# A minibinder at the strand edge of a Marinobacterium AMMECR1 domain

An arginine in a surface loop is the most distinctive residue of this site on the AMMECR1 domain-containing protein from Marinobacterium. The starting design, a 64-residue minibinder, meets it with an aspartate, aromatic side chains and a backbone hydrogen bond. Beside it, the binder's second strand pairs with the edge of a target strand, while its other strands and loops reach toward a largely helical patch.

Target sequence: MSFSNQLLGEVHELARQSLLASFGRAVEPDEPKALEAPGCCFVTLTKHGALRGCIGSLEPHRSLARDVIENSRSAAFSDPRFPVLGESELGDLEIEVSILGPHREIRIASEQELLEALEPGIDGLVLVFEGRRATFLPSVWEQLAEPVDFLQALKRKAGLPEQFWSEDMRWYRYGVQRVGGWLIARG

Starting design: HRYLLELTFIDLNGGLYMLPDPAQNDEEFKELKAFYEKIMEEYRKKGIKIIIFWYVDLDKDGKR

A model of the two together, with the target as the first chain:
Amino acid sequence: MSFSNQLLGEVHELARQSLLASFGRAVEPDEPKALEAPGCCFVTLTKHGALRGCIGSLEPHRSLARDVIENSRSAAFSDPRFPVLGESELGDLEIEVSILGPHREIRIASEQELLEALEPGIDGLVLVFEGRRATFLPSVWEQLAEPVDFLQALKRKAGLPEQFWSEDMRWYRYGVQRVGGWLIARG
Amino acid sequence: HRYLLELTFIDLNGGLYMLPDPAQNDEEFKELKAFYEKIMEEYRKKGIKIIIFWYVDLDKDGKR
Repeated sequence: MSFSNQLLGEVHELARQSLLASFGRAVEPDEPKALEAPGCCFVTLTKHGALRGCIGSLEPHRSLARDVIENSRSAAFSDPRFPVLGESELGDLEIEVSILGPHREIRIASEQELLEALEPGIDGLVLVFEGRRATFLPSVWEQLAEPVDFLQALKRKAGLPEQFWSEDMRWYRYGVQRVGGWLIARG
Repeated sequence: HRYLLELTFIDLNGGLYMLPDPAQNDEEFKELKAFYEKIMEEYRKKGIKIIIFWYVDLDKDGKR
């Protein structure tokens, strides 16, 4: 992860402006040059400390700038778990962007080495085996704090027995950088 | 029991998306599961290519 605090601030501002523009409270944002490279993110809206919307891309398919804009709007207006975001809610919203870093292969010789290499609370994890693919975002550590439990659940997600191990399994880790704050400045 | 639920799909533009959804009790889990089953059917009607719904019981299946 290599985004500076300044660049993270630009990401947060872009997310803010994309939502505000949807309500006519800001000009439609341009895609910043600094964010034109392919990337992916999750956007999380919270209201009064509770989840209000969350949608994200698991892999790059557009510029990071475009992904921030579109996922901010999707979290607000296209998350089927919640009503469409209303203008009256804007003053109570926090918006956070989670930028996913590149996948890096974990090179290990055994399951014990993998368990020792994992960093709870930090690592996103991808498992690939014979056409099966599954991932957990780092936030899943909040629910499955022990590496053994985390790994076994990921195998189950991939449709594999939780005790299964093969040298042909491929494992990738990724990090996440987060930036967030109030949608509307408090002052 | 607490649960973790996820719905993963590829939209018509080819983007891979995930809707994460923790449930804090059995009642929430049952409601969300039924809700996702309806969404999966509607997404299939719209031509969404890959729809994977997955869940785990964090208080039962995550223990050793």

All structures and binding outcomes here are predictions from a model, and none comes from an experiment. Each round makes an edit to the template, meaning the best design so far, and is judged against it.

## The helical patch and the central strand

Round one makes Asp61Tyr in the binder's C-terminal loop, where the aspartate has no lasting contact with the target. The edit is predicted to be advantageous and enters the template. The tyrosine lies against the target's Leu144, Asp149 and Ala153 and hydrogen bonds to Glu162. It probably helps both by covering unused surface and by removing a negative charge from an acidic neighbourhood.

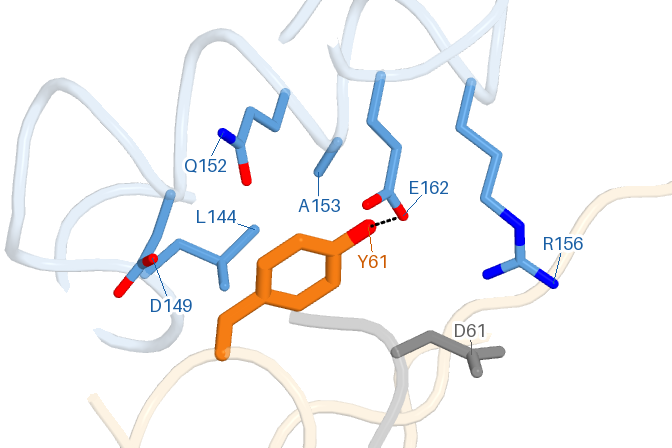
Asp61Tyr near target Leu144, Asp149, Ala153 and Glu162, with the old binder laid onto the new pose, the old side chain gray, the new one orange and target residues blue. The close-ups each come from a single predicted structure, whose polar contacts are dashed; only those that persist from model to model count as bonds in the text.

Round two tries Met18His in the second strand. The methionine sits against the target's Phe42, Leu58 and Leu137, and its backbone pairs with Gly56. Histidine is predicted to be tolerated, with no real gain, so the template keeps methionine. The ring reaches the same hydrophobic residues without the backbone bond, while binder Tyr36 and Ile52 pick up contacts with target Arg81 and Lys157, respectively. A neutral histidine seems able to fill much the same space.

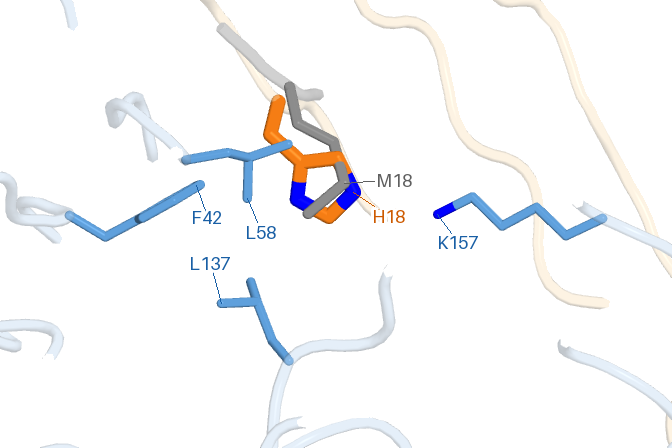
Met18His beside target Phe42, Leu58, Leu137 and Lys157.

## The arginine loop and the hydrophobic cluster

In the binder's helix, Phe35 rests on the target's Pro80 and on Arg81, the loop arginine. Round three makes Phe35Glu, which is predicted to be severely damaging and is dropped. The model cannot place this variant reliably, so there are no new contacts to read. Glutamate might look like a natural partner for arginine, but the position probably needs nonpolar bulk against the loop or within the binder's own fold.

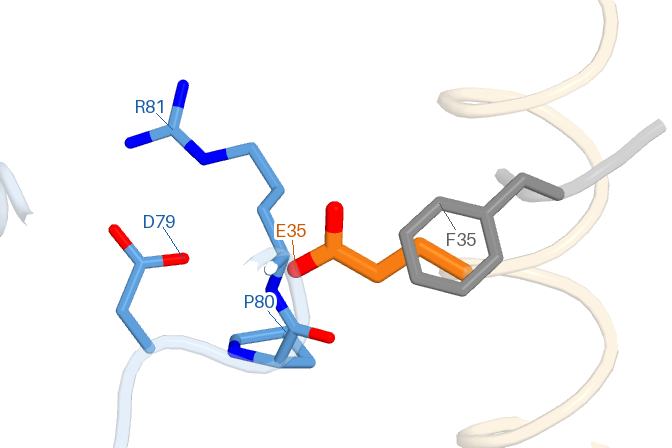
Phe35Glu laid onto the template's pose, near target Asp79, Pro80 and Arg81.

Round four returns to the methionine that contacts target Phe42, Leu58 and Leu137, with Met18Glu. The prediction is that this is very damaging, and methionine stays. No dependable binding arrangement emerges. The likely cost is burying a carboxylate among hydrophobic side chains, a penalty that histidine can avoid by remaining uncharged.

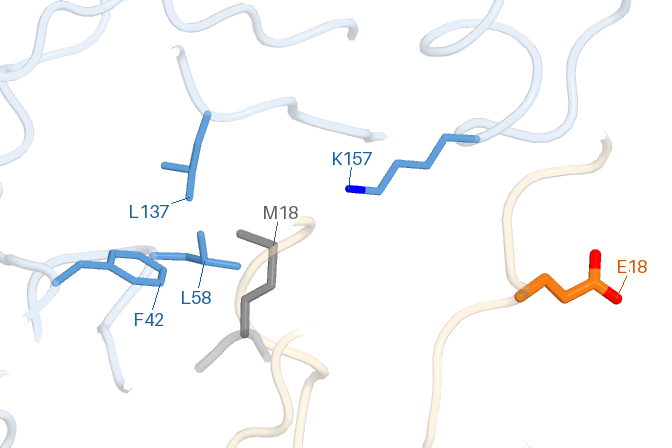
Met18Glu superposed on the template's pose, with target Phe42, Leu58 and Leu137.

## The margins of the interface

Arg2, in the binder's N-terminal loop, hydrogen bonds to the target's Gln143, and round five makes Arg2Gln. This edit is predicted to be strongly damaging and is not kept. The complex becomes too uncertain to interpret. The hydrogen bond alone hardly explains so large an effect, and the arginine's charge may matter in a way the contacts do not show.

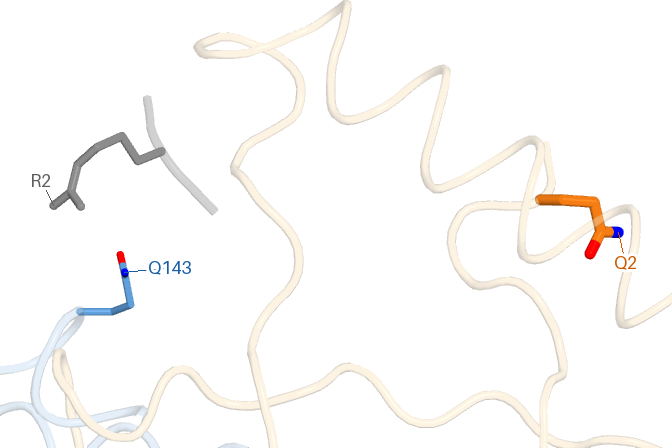
Arg2Gln laid onto the template's pose, beside target Gln143.

Round six makes Ile52Asn in the third strand, where the template's isoleucine has no consistent partner on the target. Predicted to be advantageous, it joins Tyr61 in the template. The asparagine has no consistent partner either, so the contacts leave the gain unexplained.

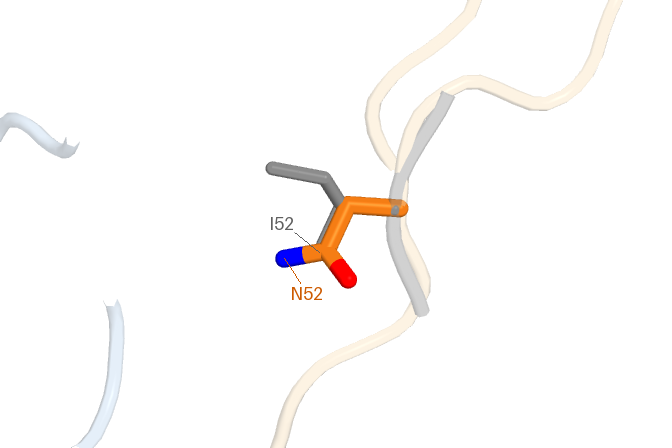
Ile52Asn, with no target residue close enough to be drawn.

## Along the binder's sheet

Binder Tyr17 lies across the target's Ile55, Ser57 and His61, with hydrogen bonds to His61 and Arg62. Round seven tests Tyr17Leu. The swap is predicted to be tolerated but essentially neutral, and tyrosine remains. Leucine retains only the contact with Ser57, which suggests that the tyrosine's polar bonds add little net stability, perhaps because water serves those groups nearly as well.

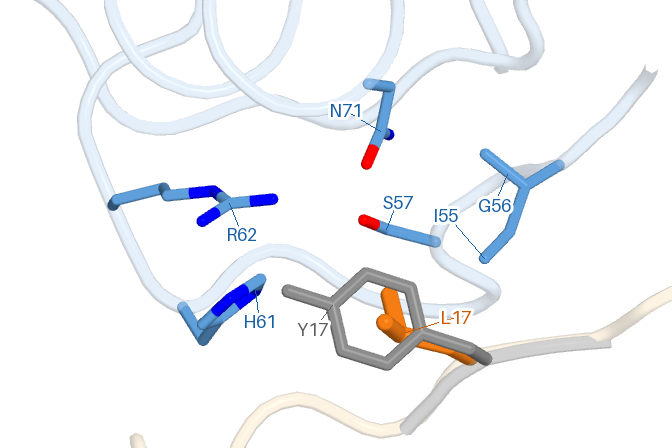
Tyr17Leu with target Ile55, Ser57, His61 and Arg62.

Next door, round eight applies Met18Val to the side chain facing target Phe42, Leu58 and Leu137. Valine is predicted to be damaging and is set aside. It still meets Phe42 and Leu58, but loses Leu137 and the backbone bond to Gly56. Binder Tyr17 also comes away from target His61, and binder Pro20 from target Cys54. Since histidine gives up the same backbone bond without harm, valine's short, branched shape is the more plausible cause.

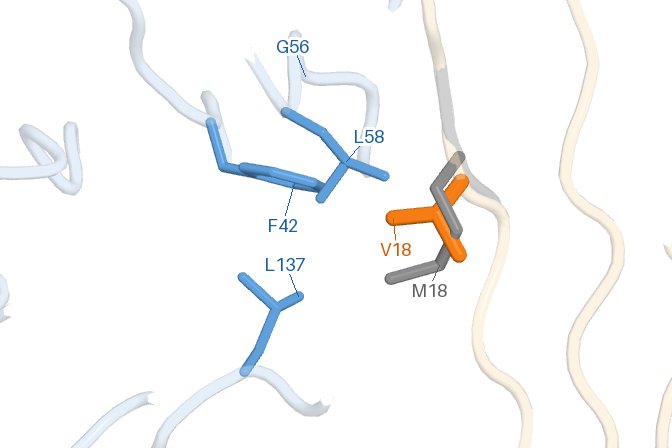
Met18Val among target Phe42, Gly56, Leu58 and Leu137.

Round nine, Leu19Phe, enlarges a binder side chain that touches the target's Ile55 and Pro80. The larger residue is predicted to be tolerated, with little difference either way, so leucine is retained. The ring keeps both contacts and extends to Asp79. Apparently leucine already covers the useful hydrophobic surface.

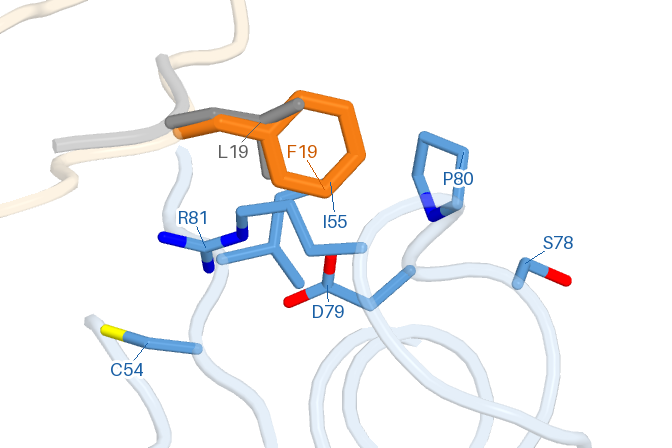
Leu19Phe near target Ile55, Asp79, Pro80 and Arg81.

In the first strand, binder Leu4 only grazes the target's Val140. Round ten makes Leu4Phe, an edit predicted to be damaging, and the template is unchanged. Phenylalanine settles against Val140 and Gln143, and new contacts join binder Tyr17 to target Gly56 and binder Arg64 to target Gln152. However, the binder's Arg2, Tyr17 and Pro20 lose contacts with Gln143, His61 and Cys54, respectively. The bulkier ring may disturb how the whole sheet sits.

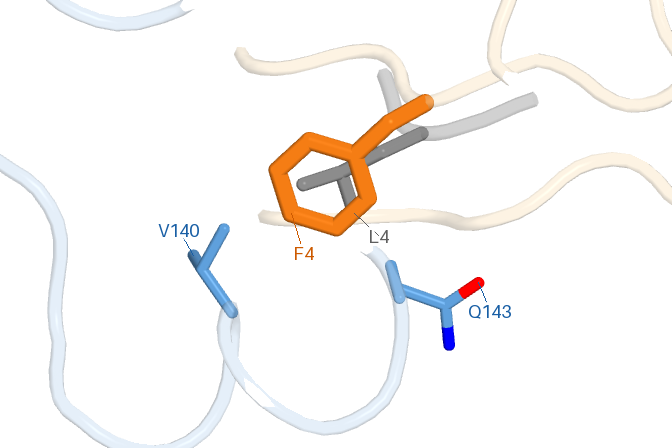
Leu4Phe beside target Val140 and Gln143.

## The two flanks of the site

Round eleven revisits the helix residue over target Pro80 and Arg81 with Phe35Leu. Here the edit is predicted to be advantageous, and it is carried forward. Leucine itself touches only Arg81, but binder Leu19 now reaches that arginine, Tyr36 hydrogen bonds to it, and Pro20 meets target Phe42. A smaller side chain that, unlike glutamate, stays nonpolar probably lets its neighbours close around the loop.

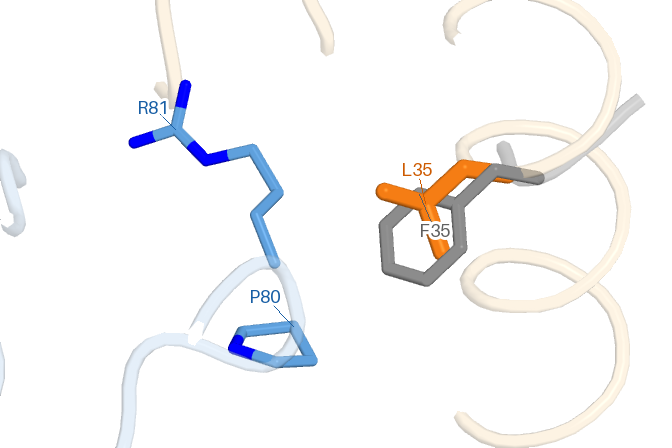
Phe35Leu with target Pro80 and Arg81.

On the other flank, the binder's own Leu58 leans on target Gln143 and Leu144. Round twelve makes Leu58Thr, which is predicted to be tolerated, with no net change, and is not adopted. Threonine keeps both contacts and hydrogen bonds to Gln143, while binder Leu4 closes on Val140. In what looks like an even trade, hydrogen bonds disappear between binder Arg2 and Gln143 and between the binder's Gly62 backbone and target Asp149. The Arg2 bond itself therefore seems dispensable here.

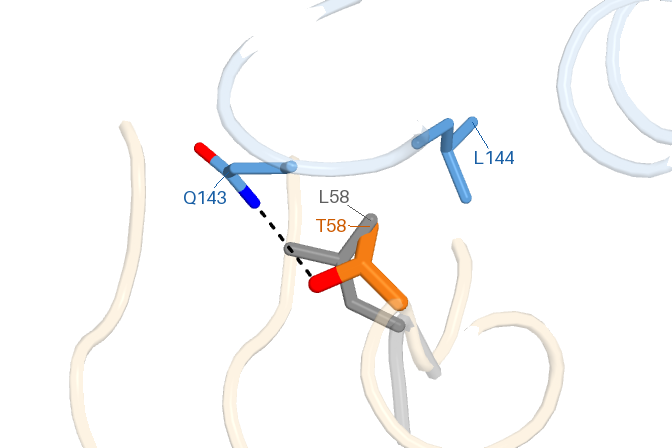
Binder edit Leu58Thr next to target Gln143 and Leu144.

Round thirteen, Leu4Asp, puts a charge where leucine brushes target Val140. The change is predicted to be damaging, so leucine stays. Aspartate contacts the target's Phe136 and forms a salt bridge with Lys157. Binder Glu6 and Met18 gain contacts at target Thr135, but binder Trp54 leaves Phe136, and the hydrogen bonds from Arg2 and Gly62 are lost. The new ion pair probably fails to repay this rearrangement and the cost of shedding water.

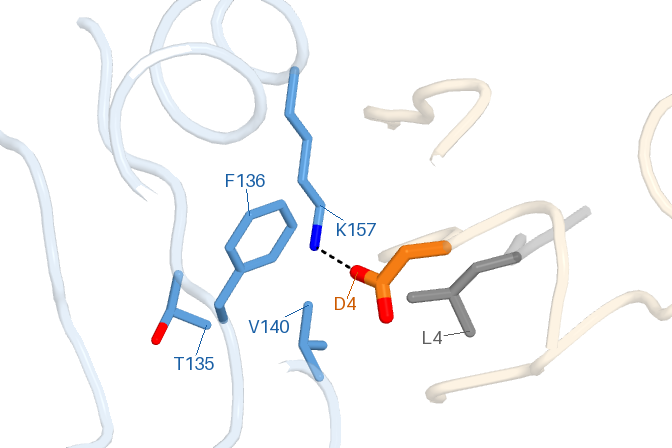
Leu4Asp with target Thr135, Phe136, Val140 and Lys157.

Binder Leu19 now nestles against the target's Ile55, Pro80 and Arg81, and round fourteen makes Leu19Glu. Glutamate is predicted to be severely damaging and is discarded. The binder shifts, bringing the new side chain against target Cys54 and Leu137, with a hydrogen bond to Ser139. Binder Leu16 loses its backbone pairing with target Leu58, while binder Tyr17 now pairs with Gly56. The strand appears to slip register, possibly because a site suited to leucine or phenylalanine cannot accommodate a charge.

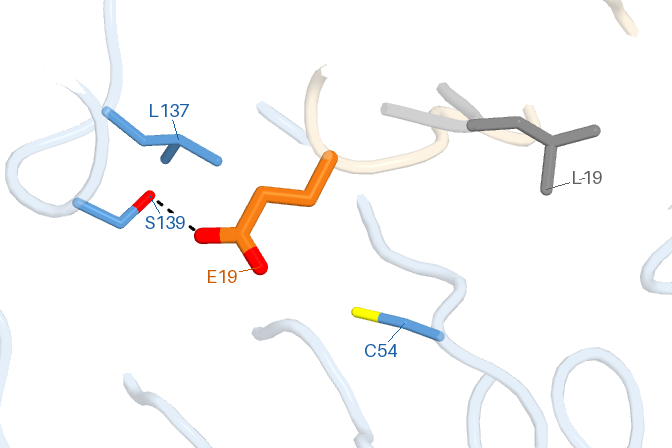
Leu19Glu with the old binder laid onto the new pose, near target Cys54, Leu137 and Ser139.

Round fifteen makes Trp54Phe in the third strand, where tryptophan lies against the target's Phe136 and Lys157. The smaller ring is predicted to be advantageous and becomes part of the template. It holds both contacts and adds Arg156, while binder Leu4 engages Val140 and Met18 lets go of Leu137. Phenylalanine may simply fit this surface more closely, and the Leu137 contact is evidently not essential in the model.

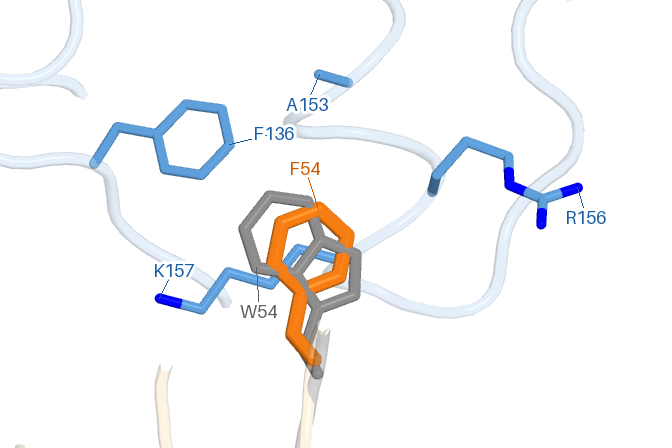
Trp54Phe against target Phe136, Ala153, Arg156 and Lys157.

## The interface as a whole

The best design of the series combines Phe35Leu, Ile52Asn, Trp54Phe and Asp61Tyr. It is predicted to be far better than the start, and its interface is modelled with confidence.

Final design: HRYLLELTFIDLNGGLYMLPDPAQNDEEFKELKALYEKIMEEYRKKGIKIINFFYVDLDKYGKR

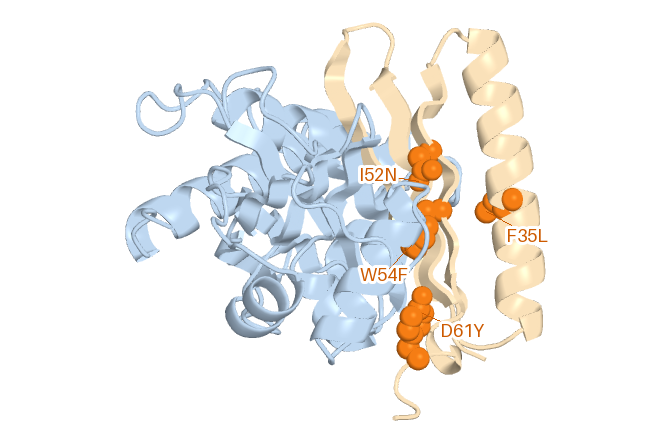
The final complex, with the target pale blue, the binder pale orange and the side chains that differ from the start as orange spheres.

The predictions favor a binder whose second strand pairs, through positions 16 and 18, with the backbone of target Leu58 and Gly56. Position 18 does best with an uncharged side chain of some reach, such as methionine or histidine, and position 19 with a hydrophobic one, while position 17 accepts tyrosine or leucine. Around target Arg81, the favored arrangement has leucine at binder position 35, with polar bonds supplied by Asp21, Tyr36 and the Pro20 backbone.

On the helical patch, the predictions prefer phenylalanine at binder position 54, tyrosine at 61, leucine at 4 and arginine over glutamine at 2, along with asparagine at 52 just outside the interface. They disfavor valine at 18 and either phenylalanine or aspartate at 4. They weigh especially heavily against glutamate at 18, 19 or 35, even where the target's arginine lies close by.